The target is L-2-amino-thiazoline-4-carboxylic acid hydrolase from the Terrabacteria group.

Target sequence: MKYKGFYFLLFKGPMKKVLIEKYDKAYASEIIKKSKIIYRKLIEEADDIGNDNPMAYNEMFALAFVAPYIASEKKIPPEIIQEMMRQSLYSVKWYFSLINLNTKRGKELNKKNILKYYKWYTEEKEKLYPTSFKVDFEGQPYEGACYYRITRCPICIYTKKLNVFELMPLFCELDDLMISLQHGVLHRKETIAKGGDYCDYFIVGDKV

Starting nanobody, numbered sequentially along the chain: EVQLVESGGGLVQAGGSLRLSCVASGITISNNWMAWYRQPPGNERDWVATIAPRFEIYADSVKGRFTVSRDNAKNTLYLQMNSLEPEDTATYYCWDSANKIWGQGTLVTVSS

Modelled complex:
Amino acid sequence: MKYKGFYFLLFKGPMKKVLIEKYDKAYASEIIKKSKIIYRKLIEEADDIGNDNPMAYNEMFALAFVAPYIASEKKIPPEIIQEMMRQSLYSVKWYFSLINLNTKRGKELNKKNILKYYKWYTEEKEKLYPTSFKVDFEGQPYEGACYYRITRCPICIYTKKLNVFELMPLFCELDDLMISLQHGVLHRKETIAKGGDYCDYFIVGDKV
Amino acid sequence: EVQLVESGGGLVQAGGSLRLSCVASGITISNNWMAWYRQPPGNERDWVATIAPRFEIYADSVKGRFTVSRDNAKNTLYLQMNSLEPEDTATYYCWDSANKIWGQGTLVTVSS
């Protein structure tokens, strides 16, 4: 993929803070320095999923936290990597809190983003980018619901190839946090990371 | 003529079970998104469960107690209701997403 350093730069602060708290400043500085180099390599070596891909940011975000895991030669436990991602989400919580999933507008904005990708990822795009996200958006359980499935995840594919797939269940757990910061609840039965055939997303407001 | 006809409602004691049926005529319901709703007395109609071609999804209030299923050969949608509670008292409706039609409803009364 084309390199974009924005996500690493945005979250290196929260990542470093977790490393200082769990280890020390010298180790934190070493890991962050190595992680910057590794992140560039991870992005550049990742499969091309299209420069105009509306969901590419999900992979770029996740890979920012894969980088310190690799930089530590897996000596940093996956749970501490998850904590880096958690603190990074909290560092931008004010942005998420502008969306209220209890409202029609908030639900429509969430659905609009997924529908945009569903329409973008045509059969022709799938031939060009066969490892990109595949979204099933065929129907809704009821009028006004927010429901969809992901049946292929490039992040899962790439982390298996990198032999770091053990991170994926912990990363997927943070979907709950991201939805809660928008005043919502994520109802989920399966993930690809836990061996399922899909990741299901049933999103409701937290005052239902 | 396109119709959905519910049956199987009745009076049952708390903790009991009922199986509702919704027979479709004039349409084929295989591979359709089909749903059960319920309307408690004096309240709005609430979503209960949905069956899609490859999965089912339930409201939190019924998860683990209710099971939605269908028999494509009989063109019939089912709702198995176990461990019934007085709060489950309602008129139950089936709904077909593709054709946007409702059944007439079947009354379920759960006594304590």

All structures here were computer models, and the effects on binding were predicted from those models rather than measured.

The first variant, F55R in the nanobody's CDR2, ranked worse than the starting design. F55 had lain against Y147 and R149, both on a strand of the target, and with arginine there the complex could not be modelled reliably. Trading a ring for a positive charge near the target's R149 may have been unfavorable in this setting, though without a dependable structure that was only a guess. The starting design remained the parent sequence.

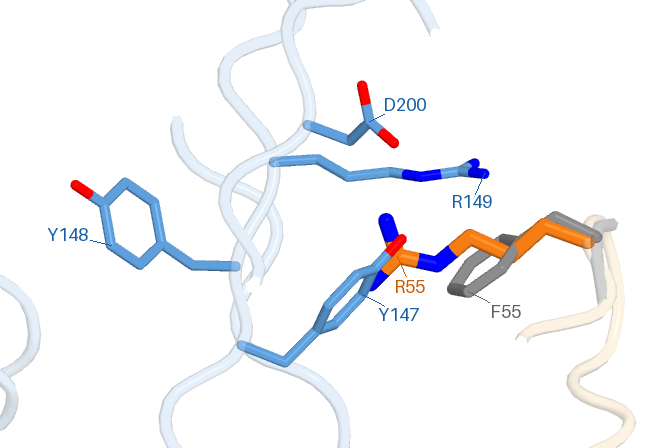
F55R overlaid on the starting pose near target Y147, Y148, R149 and D200, with the old side chain in gray, the new one in orange and target residues in blue. Only one of the repeated predictions is pictured each time, with dashes for its possible hydrogen bonds; the text goes by what most predictions agree on, which may be fewer bonds.

I57F, also in CDR2, was predicted to bind much more tightly. Isoleucine had touched target P141, Y147 and F202, and phenylalanine touched the same residues, so the likely gain was in fit: a broad, flat ring suits a patch made of proline and aromatic side chains. Elsewhere, binder F55 picked up target Y198, while framework residue W47 stopped packing against target P141 and binder R54 lost its salt bridges to target D136 and E138. The variant came out ahead despite those losses and became the parent sequence.

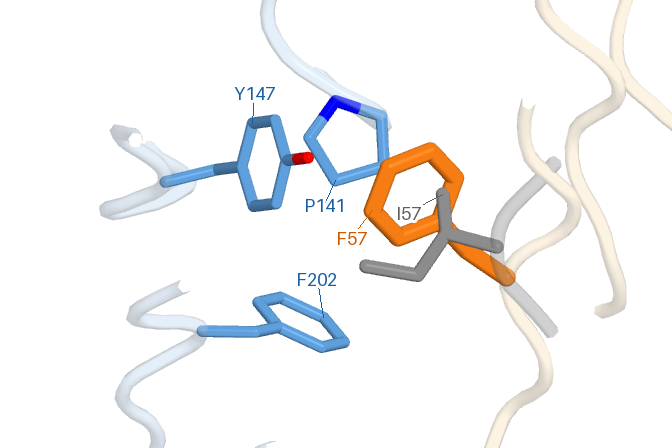
I57F with target P141, Y147 and F202.

In CDR1, W33N had a strongly negative predicted effect. The tryptophan had covered the target's G139, Q140 and P141 loop and reached Y147, whereas the asparagine variant had no trustworthy binding mode. A small polar amide probably could not replace the large ring that spanned loop and strand. W33 was retained.

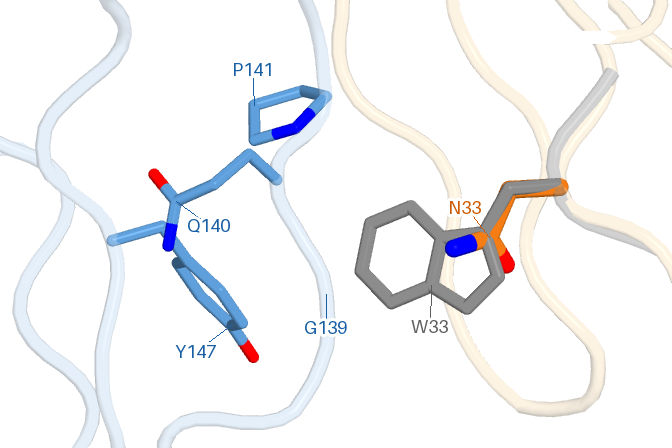
W33N placed on the parent's pose, beside target G139, Q140, P141 and Y147.

The F57L variant ranked far below the parent sequence. Leucine still met target P141, Y147 and F202, while the binder's F55 gave up target Y198 and gained Y147. The identity of the partners at position 57 therefore did not explain the drop. Taken with the original isoleucine, it suggested that hydrophobicity alone was insufficient and that the size and flat face of phenylalanine mattered.

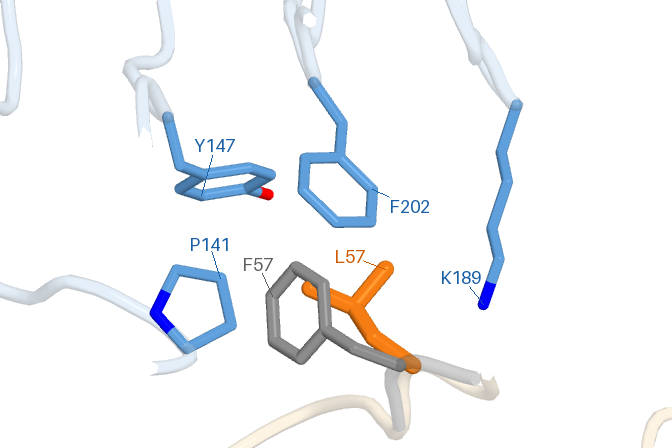
F57L among target P141, Y147, K189 and F202.

F57R was predicted to impair binding severely. The phenylalanine's contacts with target P141, Y147 and F202 were lost to view because no credible complex emerged. Arginine would have brought a flexible, charged group into a largely nonpolar patch, where shedding its bound water would presumably be costly. F57 stayed.

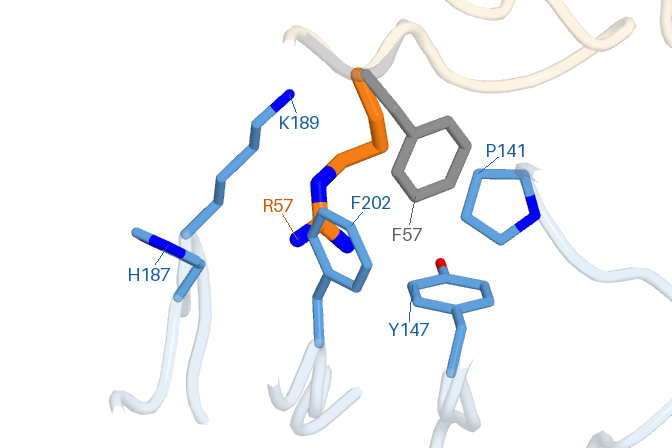
F57R superimposed on the parent's pose, with target P141, Y147, H187, K189 and F202.

F55R, now made in the sequence carrying F57, was predicted to be beneficial. In this parent, F55 had rested on target R149 and Y198. The arginine instead ran along Y147 and K189, hydrogen bonded to the backbone of H187 and formed a salt bridge with D200, although a backbone hydrogen bond from binder E56 to target K189 disappeared.

The same substitution had ranked worse with isoleucine at 57, so its value depended on that neighbor. Perhaps F57 seated CDR2 in a way that let the arginine reach its polar partners. The variant carrying both R55 and F57 became the parent sequence.

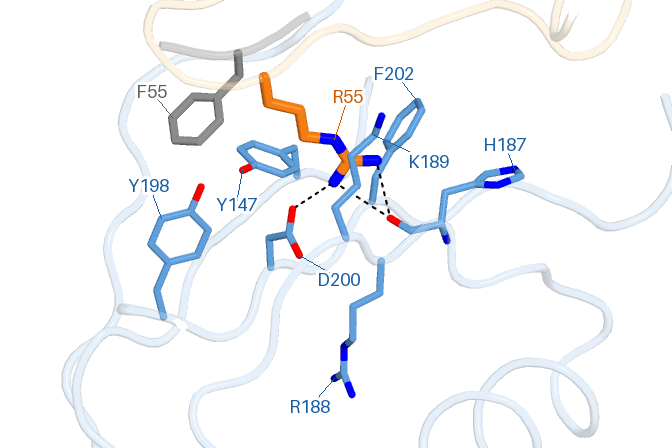
F55R with target Y147, H187, K189, Y198, D200 and F202.

R55L ranked worse. Leucine kept the contact with target Y147 but lost the packing on K189, the hydrogen bond to H187 and the salt bridge to D200. The backbone hydrogen bond between binder E56 and target K189 returned, apparently without making up the difference. This pointed to arginine's polar tip as a real contributor, and R55 was kept.

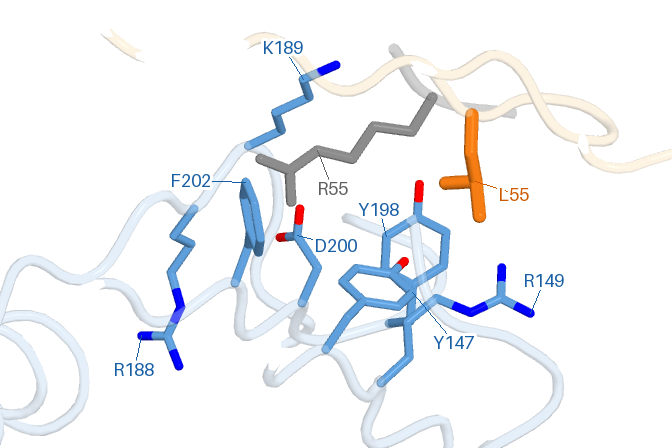
R55L near target Y147, R149, K189, Y198, D200 and F202.

For W33T, the prediction was much weaker binding. The model could not settle on a placement for this variant, whereas the parent's tryptophan had stretched across target G139, Q140, P141 and Y147. Threonine is short and branches close to the backbone, so it would likely have left most of that surface uncovered.

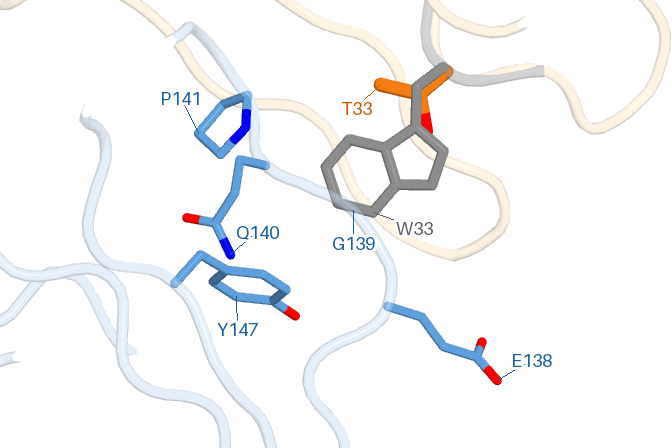
W33T mapped onto the parent's pose, next to target E138, G139, Q140, P141 and Y147.

T50H, in CDR2, was predicted to be highly deleterious. The threonine had both nestled against target P141 and hydrogen bonded to its backbone, and the histidine variant yielded no reliable pose. Histidine can form hydrogen bonds too, but its ring is bulkier and holds the polar atoms farther out, which may have been incompatible with so close an approach to the loop. T50 was left in place.

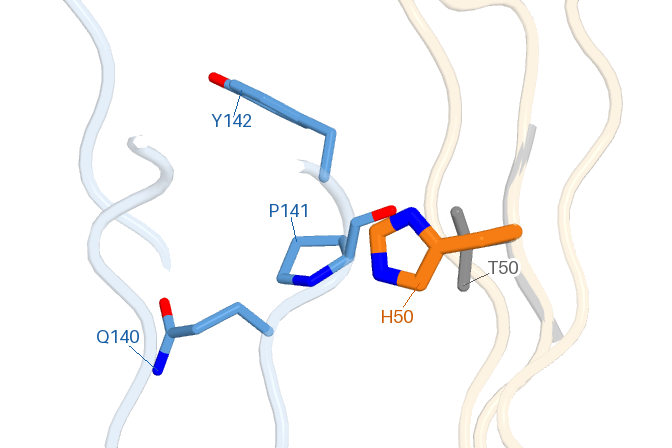
T50H laid over the parent's pose at target Q140, P141 and Y142.

W33I also ranked far worse than the parent sequence. No dependable arrangement was found to replace the tryptophan's packing on target G139, Q140, P141 and Y147. Since nonpolar isoleucine shared the fate of asparagine and threonine, the common problem seemed to be the loss of a wide aromatic surface, whatever the polarity of the replacement.

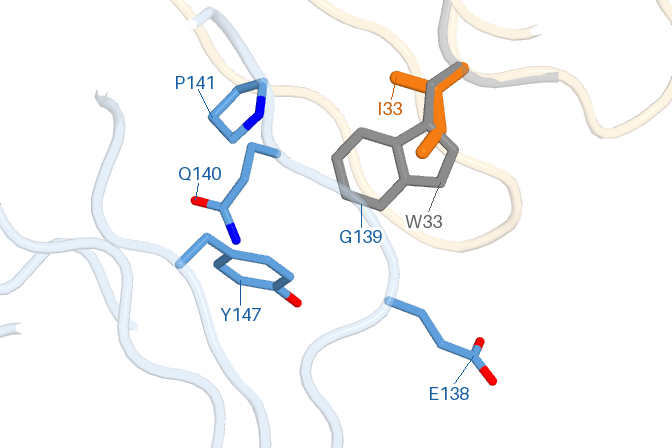
W33I shown on the parent's pose with target E138, G139, Q140, P141 and Y147.

The predicted effect of F57Y was strongly negative. Tyrosine preserved the ring that had sat against target P141, Y147 and F202 and added only a hydroxyl, yet the binder could no longer be positioned with confidence. The site may have had no room at the tip of the ring, or no partner for a buried polar group. Being aromatic was evidently not enough at this position.

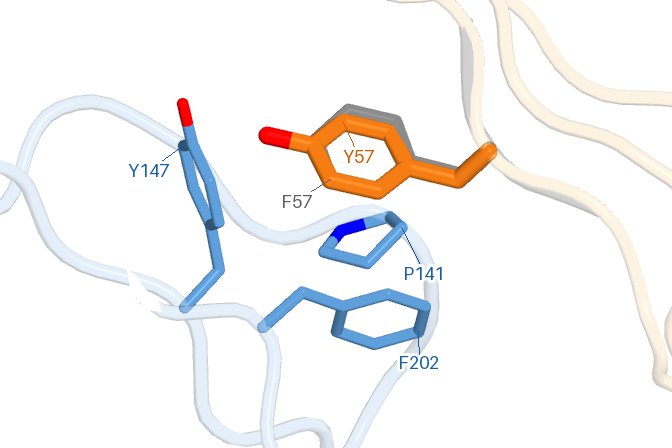
F57Y overlaid on the parent's pose, with target P141, Y147 and F202.

T50L was predicted to bind far more weakly, and its modelled complex was too uncertain to interpret. Leucine has no hydroxyl to reproduce threonine's hydrogen bond to the backbone of target P141, and it is also larger. With histidine having fared similarly, a compact hydrogen-bonding residue looked best suited here, although these variants could not separate the role of size from that of the bond.

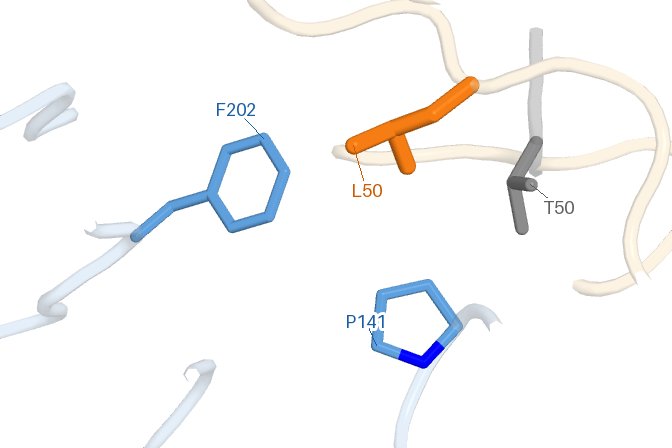
T50L beside target P141 and F202.

R54H, in CDR2, was predicted to improve binding. In this parent, R54 had made a salt bridge with target D197 but also sat close to the positive charge of target R149. Histidine hydrogen bonded to Y147 and packed against Y147, R149 and Y198. A mostly neutral ring plausibly relieved the repulsion while fitting more snugly among the tyrosines and arginine.

The costs were the D197 salt bridge, the contact of binder W47 with target F202, and a hydrogen bond from binder D60 to target H187. H54 nevertheless joined R55 and F57 in the parent sequence.

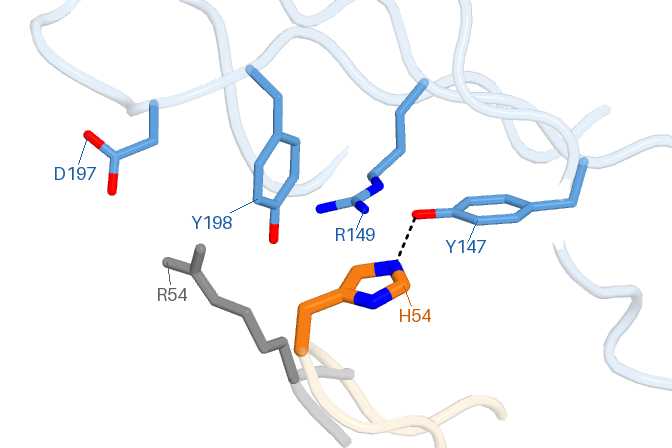
R54H with target Y147, R149, D197 and Y198.

R55Q ranked much worse. The arginine had packed along target Y147 and K189 and paired with D200, even while lying near the like charge of K189. Glutamine kept only the Y147 contact, and the neighboring binder residue H54 lost both its hydrogen bond and its packing with that tyrosine. Removing the repulsion from K189 apparently did not pay for losing the salt bridge, and R55 may also have helped hold H54 in position.

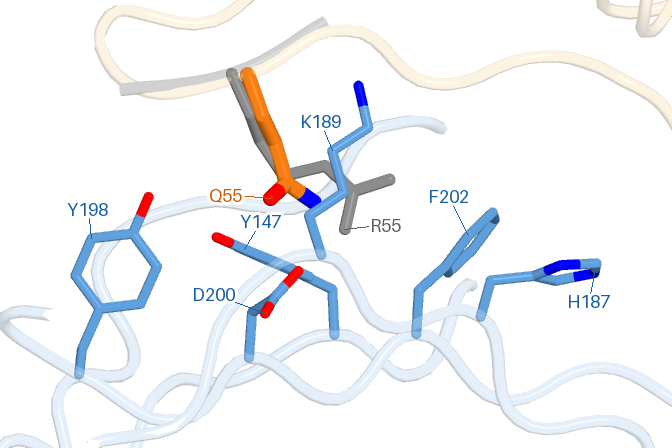
R55Q near target Y147, H187, K189, Y198, D200 and F202.

F57L, repeated in the sequence carrying H54 and R55, was again predicted to be strongly deleterious. This time leucine did not even give a convincing pose in place of phenylalanine's fit against target P141, Y147 and F202. The improvements at 54 and 55 did not appear to have made the ring dispensable.

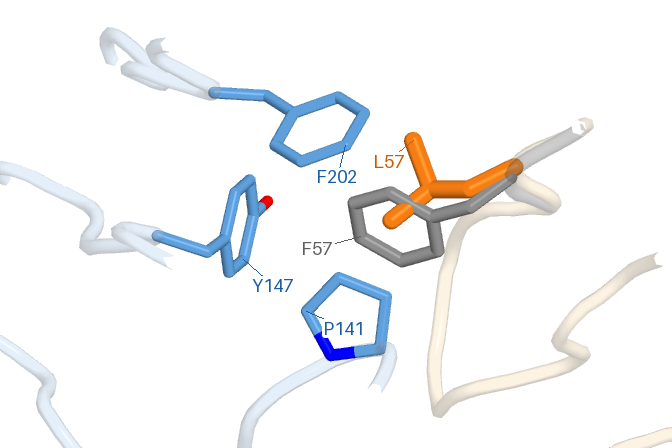
F57L superimposed on the parent's pose, beside target P141, Y147 and F202.

R55K was predicted to impair binding greatly. Lysine retained the positive charge, but no reliable structure showed it taking over arginine's salt bridge to target D200 or its packing on Y147 and K189. Arginine reaches farther and ends in a flat group that can donate hydrogen bonds in several directions, so geometry probably mattered as well as charge. R55 remained.

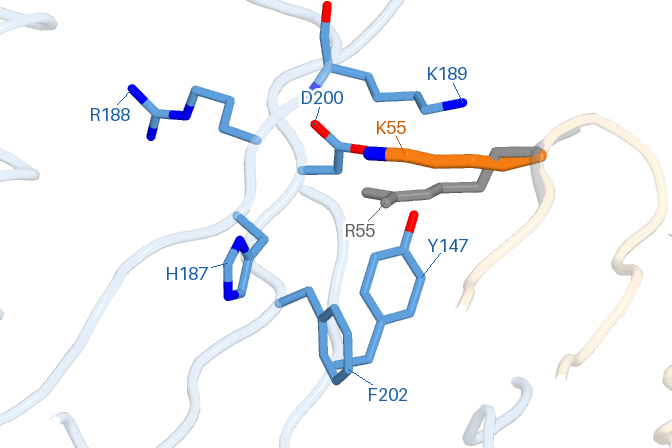
R55K placed on the parent's pose, with target Y147, H187, K189, D200 and F202.

F57K ranked far worse than the parent sequence, and the model gave no clear bound position for it. As with arginine earlier, a flexible, charged side chain was likely a poor substitute for the ring facing target P141, Y147 and F202. The parent sequence was unchanged.

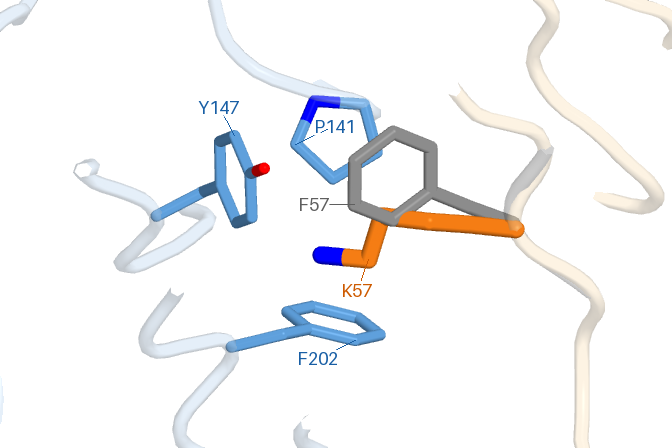
F57K laid over the parent's pose at target P141, Y147 and F202.

The best design overall carried R54H, F55R and I57F. It ranked far better than the starting nanobody, and its interface was predicted with confidence.

Final sequence: EVQLVESGGGLVQAGGSLRLSCVASGITISNNWMAWYRQPPGNERDWVATIAPHREFYADSVKGRFTVSRDNAKNTLYLQMNSLEPEDTATYYCWDSANKIWGQGTLVTVSS

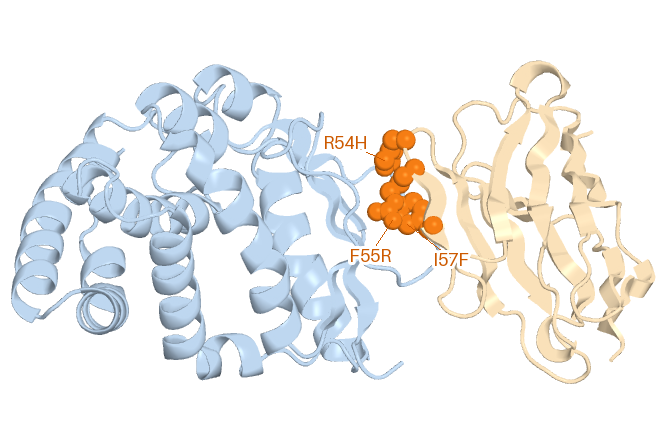
The whole final complex, with the target in pale blue, the binder in pale orange and the side chains that differ from the start as orange spheres.

The predictions favored a binder that gripped the target's loop around P141 together with the neighboring strand surface around Y147. Large rings carried much of this: tryptophan at binder position 33 across target G139, Q140, P141 and Y147, and phenylalanine at 57 against P141, Y147 and F202. The small polar T50 hydrogen bonded to the backbone of target P141. So did binder W47, which also leaned on target Y142, although its importance was never tested by substitution.

Alongside that core, the models favored histidine at binder position 54, among target Y147, R149 and Y198, and arginine at 55, reaching target D200. The arginine was predicted to help only once F57 was present.

The predictions argued against smaller side chains at 33, bulkier ones at 50, and aliphatic, positively charged or hydroxyl-bearing replacements for F57. They also preferred to avoid arginine at 54 beside target R149, and leucine, glutamine or lysine in place of R55. Even conservative swaps such as F57Y and R55K were predicted to be very costly, which suggested that this surface called for particular side-chain shapes as well as the matching chemistry.